The target is the hypervirulence associated protein TUDOR domain-containing protein from Gammaproteobacteria.

Target sequence: MRDRVRLNPGEELKLEGSRTKGPLGETEIDTYSVINKAGEVVGSVVHSDHTAIKGFKRTQTLVQKDAEGSVLVDKRW

Starting nanobody binder: QVQLVESGGGLVQAGGTLKLSCAASGSSFNFDTIAWYRQAPGKQRELVASIIDGVILAYADSVKGRFTISKDNAENTLYLRMNSLKPEDTAVYYCKANDYSEGIDADYWGQGTQVTVSS

Predicted complex (target, then binder):
């Protein structure tokens, strides 16, 4: 998923939390802060990863926002 | 319809403390981003602090270490605790909430509360 995140030089992702959804935990949702090289929070990334029980088809989503909450990236694959 | 109402502004001396509140009403709502903005006379409105995706805190450089954003989910209330206030913090402070769902943005703004910091 990192290849789909829009990072300026020196920016890194910091995992802030993880949770699961669905009766079998088949969806994992990870929330990241985007930290610049000065250590400041400049945005967020929310990544979801769903694996279908039958056939094991994987579907992922990614939403990246800036510090004001404006969407920079909104992708599904 | 969502309504945001700010309170807690006023006149305070430099070095003082204020706590702003923003109450949300109208309907059941879960906001993706909630934030405080401010606008001083003759200046553009600027972000002060935000809570992104419910958990990620961002602050403007000018307030970092002095201001604290927080929320009370049970009361649908956003707070801004402002310590070590400076005359440069004088502005109208606005509450903003944003919902993002399936590519659809909806922004809601409060009417603002005046903060005046005297030297």
């Amino acid at each position: 998923m990192r290849d789909r995140v829009r990072l300026n030089p020196g920016e890194e992702l910091k995992l802030e939390g993880s949770r699961t959804k669905g009766p079998l935990g088949e969806t994992e949702i990870d929330t990241y802060s985007v930290i610049n090289k000065a250590g400041e929070v400049v945005g967020s990334v929310v990544h979801s990863d769903h694996t279908a029980i039958k056939g094991f088809k994987r579907t992922q989503t990614l939403v990246q926002k800036d510090a004001e909450g404006s969407v920079l990236v909104d992708k599904r694959w | 319809q969502v309504q945001l109402v700010e309170s807690g502004g006023g006149l305070v001396q430099a070095g003082g403390t204020l706590k702003l509140s923003c109450a949300a009403s109208g309907s059941s709502f879960n906001f993706d981003t909630i934030a405080w903005y401010r606008q001083a006379p003759g200046k553009q409105r600027e972000l002060v602090a935000s809570i992104i995706d419910g958990v990620i805190l961002a602050y403007a450089d000018s307030v970092k270490g002095r201001f604290t954003i927080s929320k009370d989910n049970a009361e649908n209330t956003l707070y801004l605790r402002m310590n070590s206030l400076k005359p440069e913090d004088t502005a109208v402070y606005y509450c903003k909430a944003n919902d993002y769902s399936e590519g659809i943005d909806a922004d809601y703004w409060g009417q603002g509360t005046q903060v005046t910091v005297s030297s």

All structures and binding effects described here are computed predictions, and none has been measured.

Round 1 makes Gly54Tyr and Leu57Thr in the binder's CDR2. Gly54 has no lasting contact with the target, and Leu57 only grazes target Val41. With these changes, binding would probably be compromised, so the starting design stays. Tyr54 rests against target Glu16 and Thr31, while Thr57 loses touch with the target. The added contact does not explain the decline, and neither change can be blamed alone.

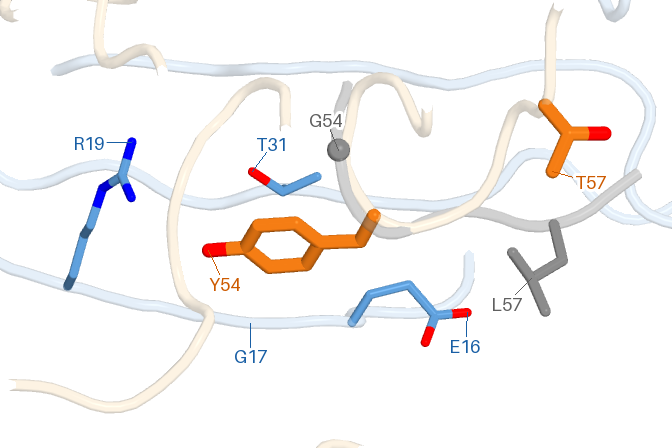
Gly54Tyr and Leu57Thr near target Glu16, Arg19 and Thr31, with old side chains in gray, new ones in orange and target residues in blue. In every panel, a dashed line is a polar contact in that particular model; the description keeps to bonds found in a majority of the models.

Round 2 pairs Ile56Val in CDR2 with Tyr100Thr in CDR3. Ile56 lies across target strand residues Glu16, Thr31, Ser33 and Ser44. Tyr100 sits against target Val63, Val71 and Asp74, and hydrogen-bonds to that aspartate. The variant's predicted grip is far looser than before, and no reliable bound arrangement emerges. Both side chains shrink, which plausibly leaves their target patches poorly covered.

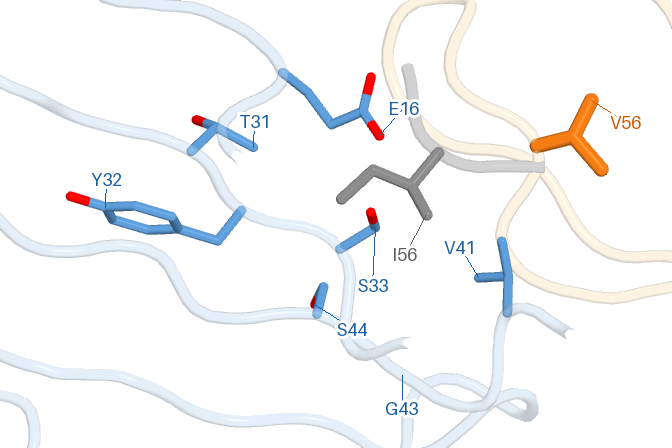
Ile56Val laid onto the earlier design's pose, with target Glu16, Thr31, Ser33 and Ser44.

Round 3 tries Asp32Ser in CDR1 and Gly103Ala in CDR3. Binder Asp32 forms a salt bridge with target Lys65, and Gly103 brushes target Asp74. Under these changes, the interface is expected to become much weaker. The binder cannot be placed with confidence. Serine gives up the charge that pairs with lysine, and alanine may restrict the loop, so either could be responsible.

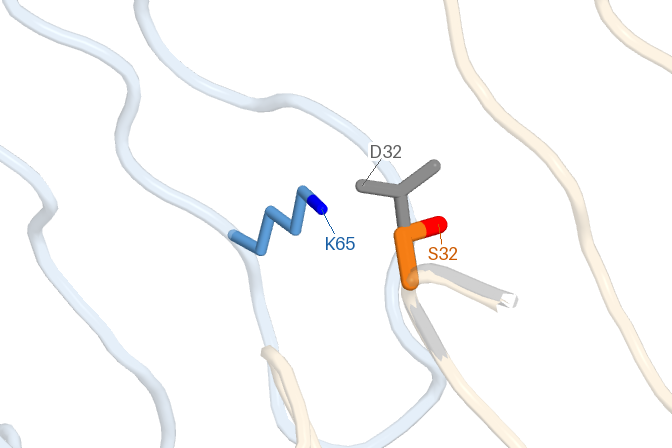
Asp32Ser shown with target Lys65.

Round 4 combines Thr33Asn and Ile56Tyr. Binder Thr33, in CDR1, leans on Gly69 in a target loop, while Ile56 covers the strands around target Thr31 and Ser44. Binding would probably be severely compromised by this pair. There is no dependable model of the new contacts, but a tyrosine ring may be too large for the space isoleucine fills.

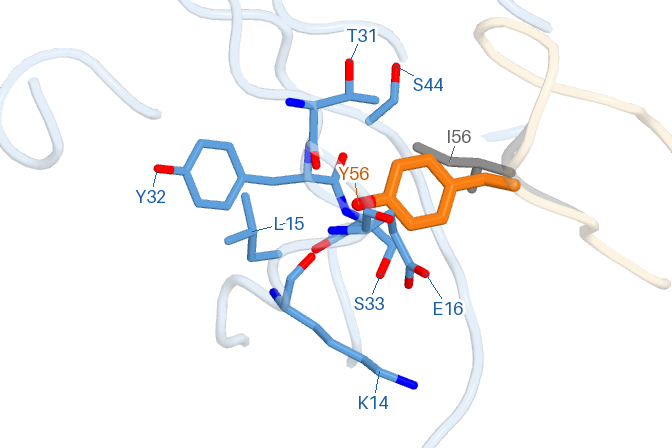
Ile56Tyr superimposed on the earlier design's pose, beside target Lys14, Glu16, Thr31 and Ser33.

Round 5 makes Gly54Tyr together with Asp99Thr in CDR3. Neither original residue touches the target consistently. The modelled grip is tighter than before, and this becomes the best design so far. Neither new residue makes a steady contact, so contacts do not account for the gain. Removing a negative charge may help near a site rich in acidic residues, or the loops may settle differently.

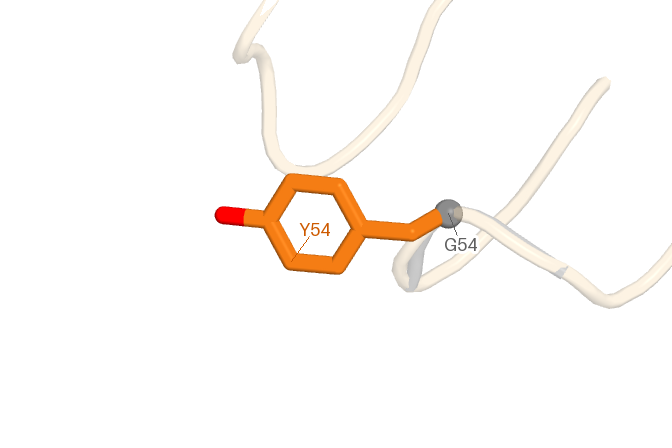
Gly54Tyr, with no target residue near enough to be drawn.

Round 6, carrying Tyr54 and Thr99 forward, adds Asp53Asn and Val55Gly in CDR2. Asp53 hydrogen-bonds to target Ser44, lies against target Val46 and Lys65, and forms a salt bridge with that lysine. Val55 skims target Thr31. The interface is predicted to become far weaker, with no trustworthy placement of the binder. Asparagine keeps roughly the shape of aspartate but lacks its charge, which makes the salt bridge a suspect. Glycine could also slacken the loop.

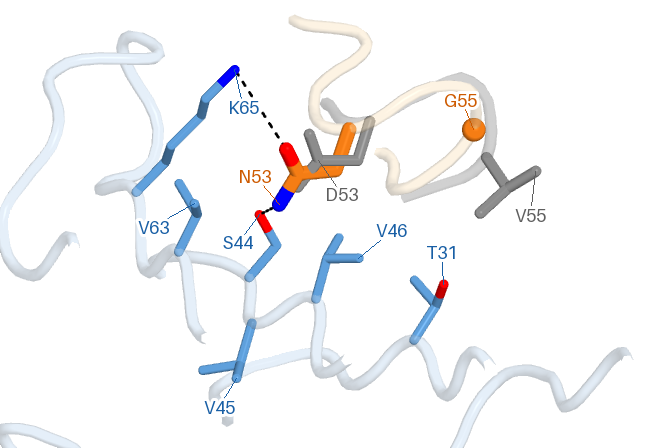
Asp53Asn and Val55Gly with target Thr31, Ser44, Val46 and Lys65.

Round 7 introduces Leu57Thr and, in CDR3, Asp105Ser. Leu57 grazes target Val41, and Asp105 has no stable partner on the target. Binding would probably be improved, and both changes join the best design so far. Thr57 still only grazes Val41 and Ser105 makes no lasting contact, so the cause is unclear. Shedding another aspartate may ease long-range repulsion. Both changes from round 1 are now retained, so a pair that fares badly can still belong in a better design.

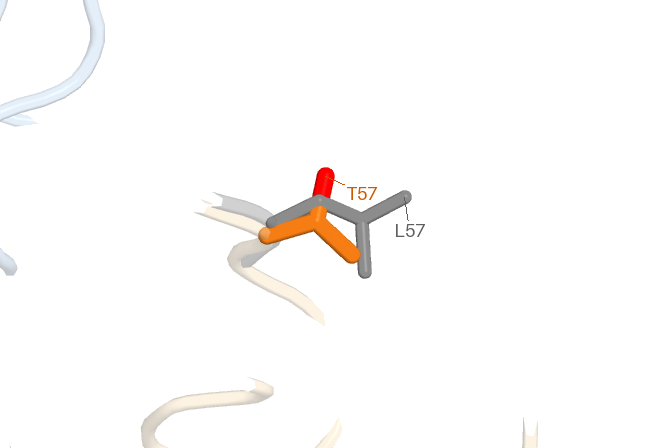
Leu57Thr, with no target residue within drawing distance.

Round 8 makes Ile52Ser and Ile56Asn in CDR2. Ile52 nestles against target Gly43, Ser44, Lys65 and Ala67, next to the patch under Ile56. This variant's computed grip is much looser than that of the best design so far, and its position on the target is unresolved. Smaller polar side chains probably cannot replace the surface that the two isoleucines bury.

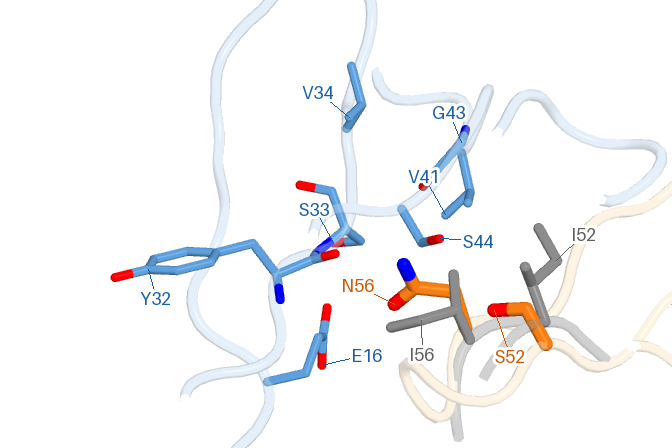
Ile52Ser and Ile56Asn laid onto the earlier design's pose, with target Glu16, Ser33, Gly43 and Ser44.

Round 9 tests Asp32Val with Asp53Asn. In the best design so far, binder Asp32 only just reaches target Lys65, while Asp53 holds its salt bridge to it. Under these changes, the predicted interface becomes far weaker, and no credible complex results. Both negative charges near the lysine are gone. Asp53Asn is shared with round 6, which strengthens the case against it without isolating it.

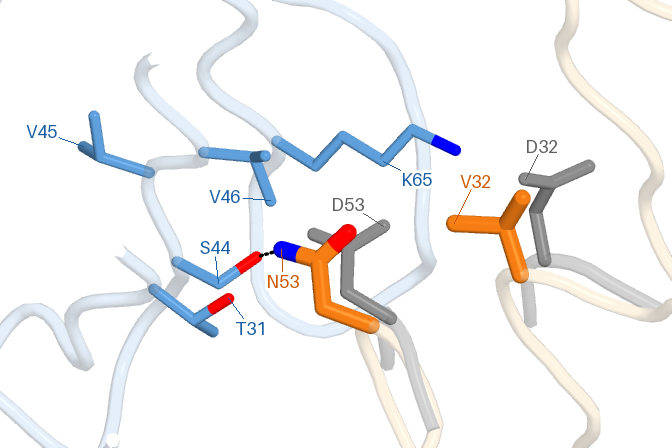
Asp32Val and Asp53Asn near target Ser44, Val46 and Lys65.

Round 10 pairs Ser50Ile with Tyr100Gln. Ser50, in CDR2, hydrogen-bonds to the backbone of target Ala67. Tyr100 now rests on target Val71 and Asp74 and keeps its hydrogen bond. Binding would probably suffer greatly. Ile50 touches target Glu68 but cannot make the serine's hydrogen bond, and Gln100 scarcely reaches Val71. Binder Thr33, Tyr37 and Leu47 also lose their packing against target Gly69, Glu68 and Ala67, respectively. The bulkier residue at position 50 may push that target loop away.

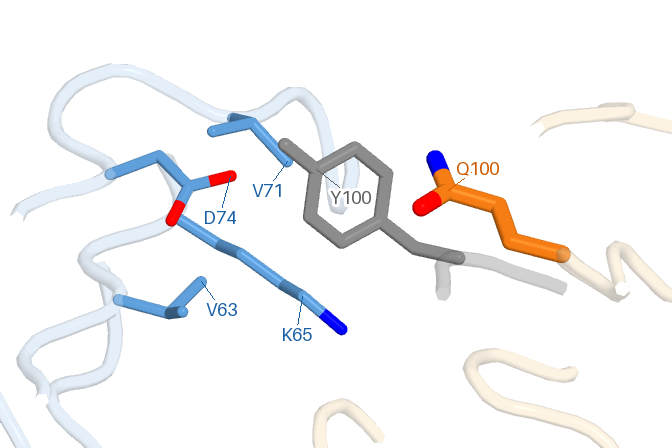
Tyr100Gln with target Val63, Lys65, Val71 and Asp74.

Round 11 makes Tyr100Arg and Glu102Asp in CDR3. Tyr100 engages target Val71 and Asp74, whereas Glu102 has no regular contact. The predicted grip is looser than before. Arg100 still lies against Val71 but forms no salt bridge or hydrogen bond with Asp74, despite their opposite charges. Binder Asp32 regains its salt bridge to target Lys65, which is not enough to compensate. Arginine's long chain seems to replace only part of what the tyrosine supplies.

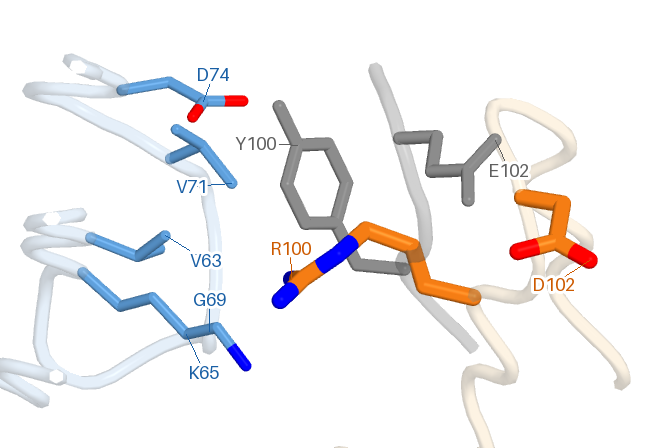
Tyr100Arg and Glu102Asp beside target Val63, Val71 and Asp74.

Round 12 tries Thr33Arg and Val55Thr. Binder Thr33 sits against target Gly69, and Val55 lightly touches target Thr31. The interface is expected to become much weaker, and the binder finds no convincing position. Arginine may be too long for such a close approach to the target loop, though an effect of Thr55 cannot be excluded.

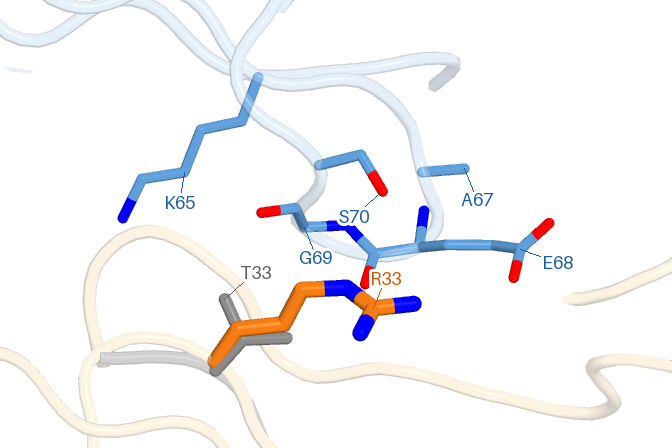
Thr33Arg overlaid on the earlier design's pose, with target Lys65, Ala67, Glu68 and Gly69.

Round 13 combines Ile56Phe with Gly103Met. Ile56 spans target Glu16, Thr31, Ser33 and Ser44, and Gly103 sits at the edge of target Asp74. With these changes, binding would probably be badly compromised. The new contacts cannot be modelled reliably. Phenylalanine is hydrophobic too, so shape may matter at position 56, although replacing the CDR3 glycine could be costly in itself.

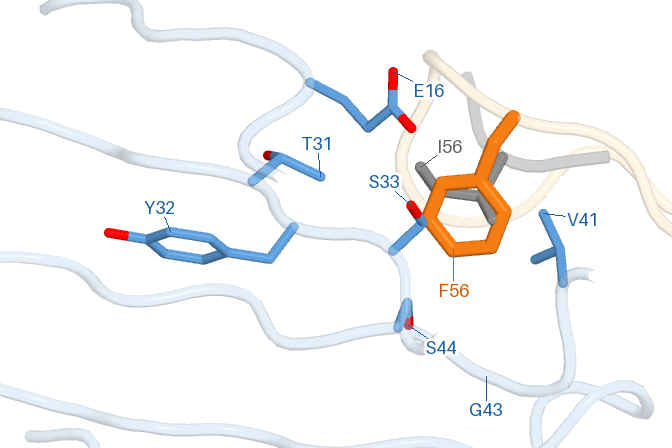
Ile56Phe among target Glu16, Thr31, Ser33 and Ser44.

Round 14 changes two neighbours, with Val55Leu and Ile56Tyr. Val55 makes marginal contact with target Thr31, part of the surface Ile56 covers. The variant's expected grip is far looser, with no well-defined bound arrangement. An aromatic residue at position 56 has now fared badly alongside three different changes, suggesting that a ring fits this surface poorly.

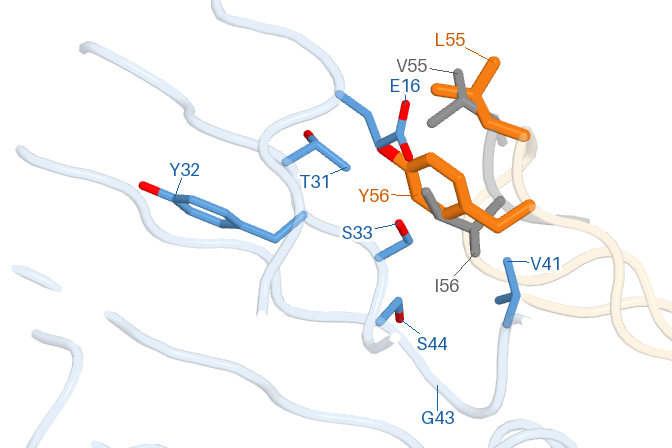
Val55Leu and Ile56Tyr with target Glu16, Thr31, Ser33 and Ser44.

Round 15 makes Ala58Pro and Tyr100Leu. Ala58, in CDR2, touches target Val41, and Tyr100 meets target Val71 and Asp74. Under this pair, the computed interface becomes far weaker, and the binder's placement is uncertain. Leucine's side chain cannot hydrogen-bond to Asp74, and proline may distort the binder's backbone at the end of CDR2.

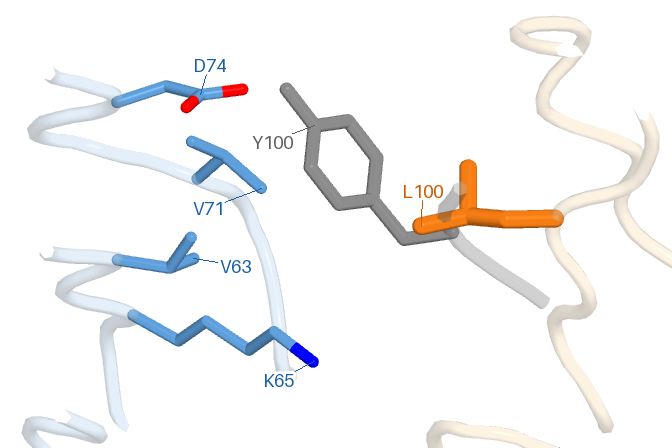
Tyr100Leu laid onto the earlier design's pose, near target Val63, Val71 and Asp74.

Round 16 tests Ile52Asn with Asp53Asn. Both original residues contact target Ser44 and Lys65, with Asp53 supplying the salt bridge. Binding would probably be greatly impaired. Asn52 gains a hydrogen bond to Ser44 but loses the isoleucine's packing, and Asn53 has no steady contact. Binder Ile56 also comes away from target Thr31 and Ser33. Positions 52 and 53 therefore appear to help seat the neighbouring part of CDR2.

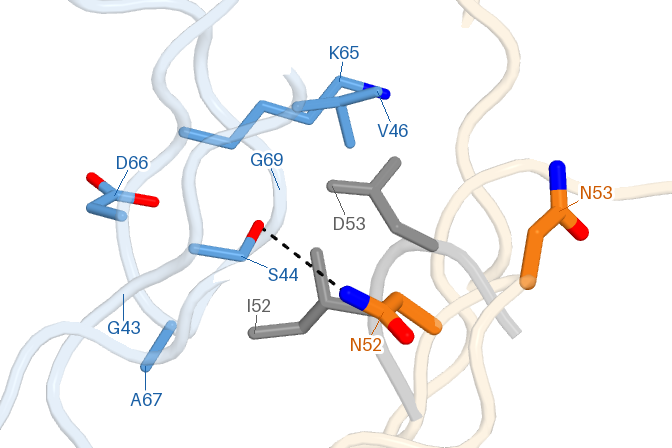
Ile52Asn and Asp53Asn with target Gly43, Ser44, Val46, Lys65 and Ala67.

Round 17 pairs Ile56Gln with Tyr100Glu. Ile56 covers the strands around target Thr31, and Tyr100 hydrogen-bonds to target Asp74. The predicted grip is much looser than before, and no reliable complex is found. Glutamine probably packs less well than isoleucine, while glutamate would bring a negative charge toward Asp74.

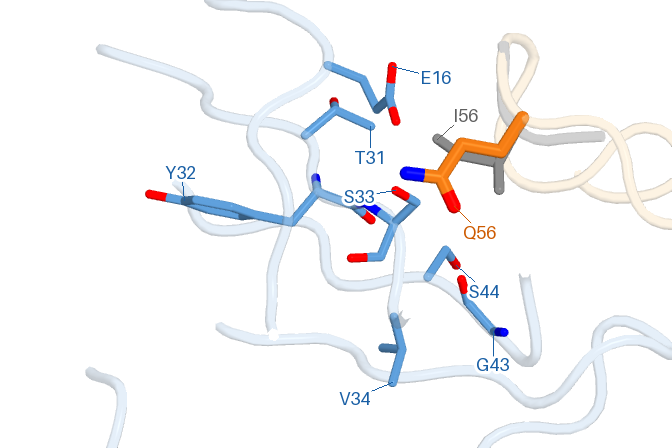
Ile56Gln superimposed on the earlier design's pose, with target Glu16, Thr31, Ser33 and Ser44.

The best design overall comes from round 7 and carries Gly54Tyr, Leu57Thr, Asp99Thr and Asp105Ser. It is predicted to bind far better than the starting design, with moderate confidence in the modelled interface.

Final sequence: QVQLVESGGGLVQAGGTLKLSCAASGSSFNFDTIAWYRQAPGKQRELVASIIDYVITAYADSVKGRFTISKDNAENTLYLRMNSLKPEDTAVYYCKANTYSEGISADYWGQGTQVTVSS

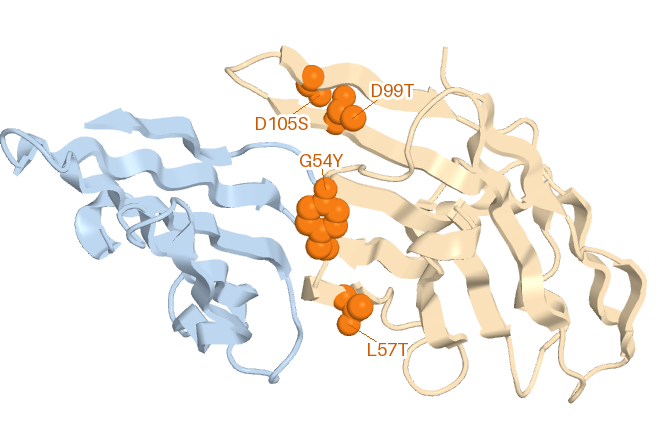
The whole final complex, with the target in pale blue, the binder in pale orange and side chains that differ from the start as orange spheres.

For this target, the predictions favor a binder whose CDR2 lies closely on the strands. That means branched aliphatic side chains at binder Ile52 and Ile56, a negative charge at Asp53 to meet target Lys65 and Ser44, and small Ala58 against target Val41. The target loop from Ala67 to Gly69 is held by compact Thr33 and Ser50, together with framework Leu47 and Tyr37, which hydrogen-bonds to target Glu68. In CDR3, Tyr100 offers both a ring for target Val71 and a hydrogen bond for target Asp74.

The predictions disfavor variants with aromatic, polar or shorter residues at binder position 56, polar residues at 52, no charge at 53, more bulk at 33 or 50, or any tested replacement of Tyr100 or Gly103. The gains come from positions with little or no target contact, and each includes the removal of a CDR3 aspartate. Because every round makes two changes, these single-position preferences remain inferences. Overall, the predictions favor keeping the main contact residues intact and varying their surroundings, where reducing spare negative charge is a plausible lead.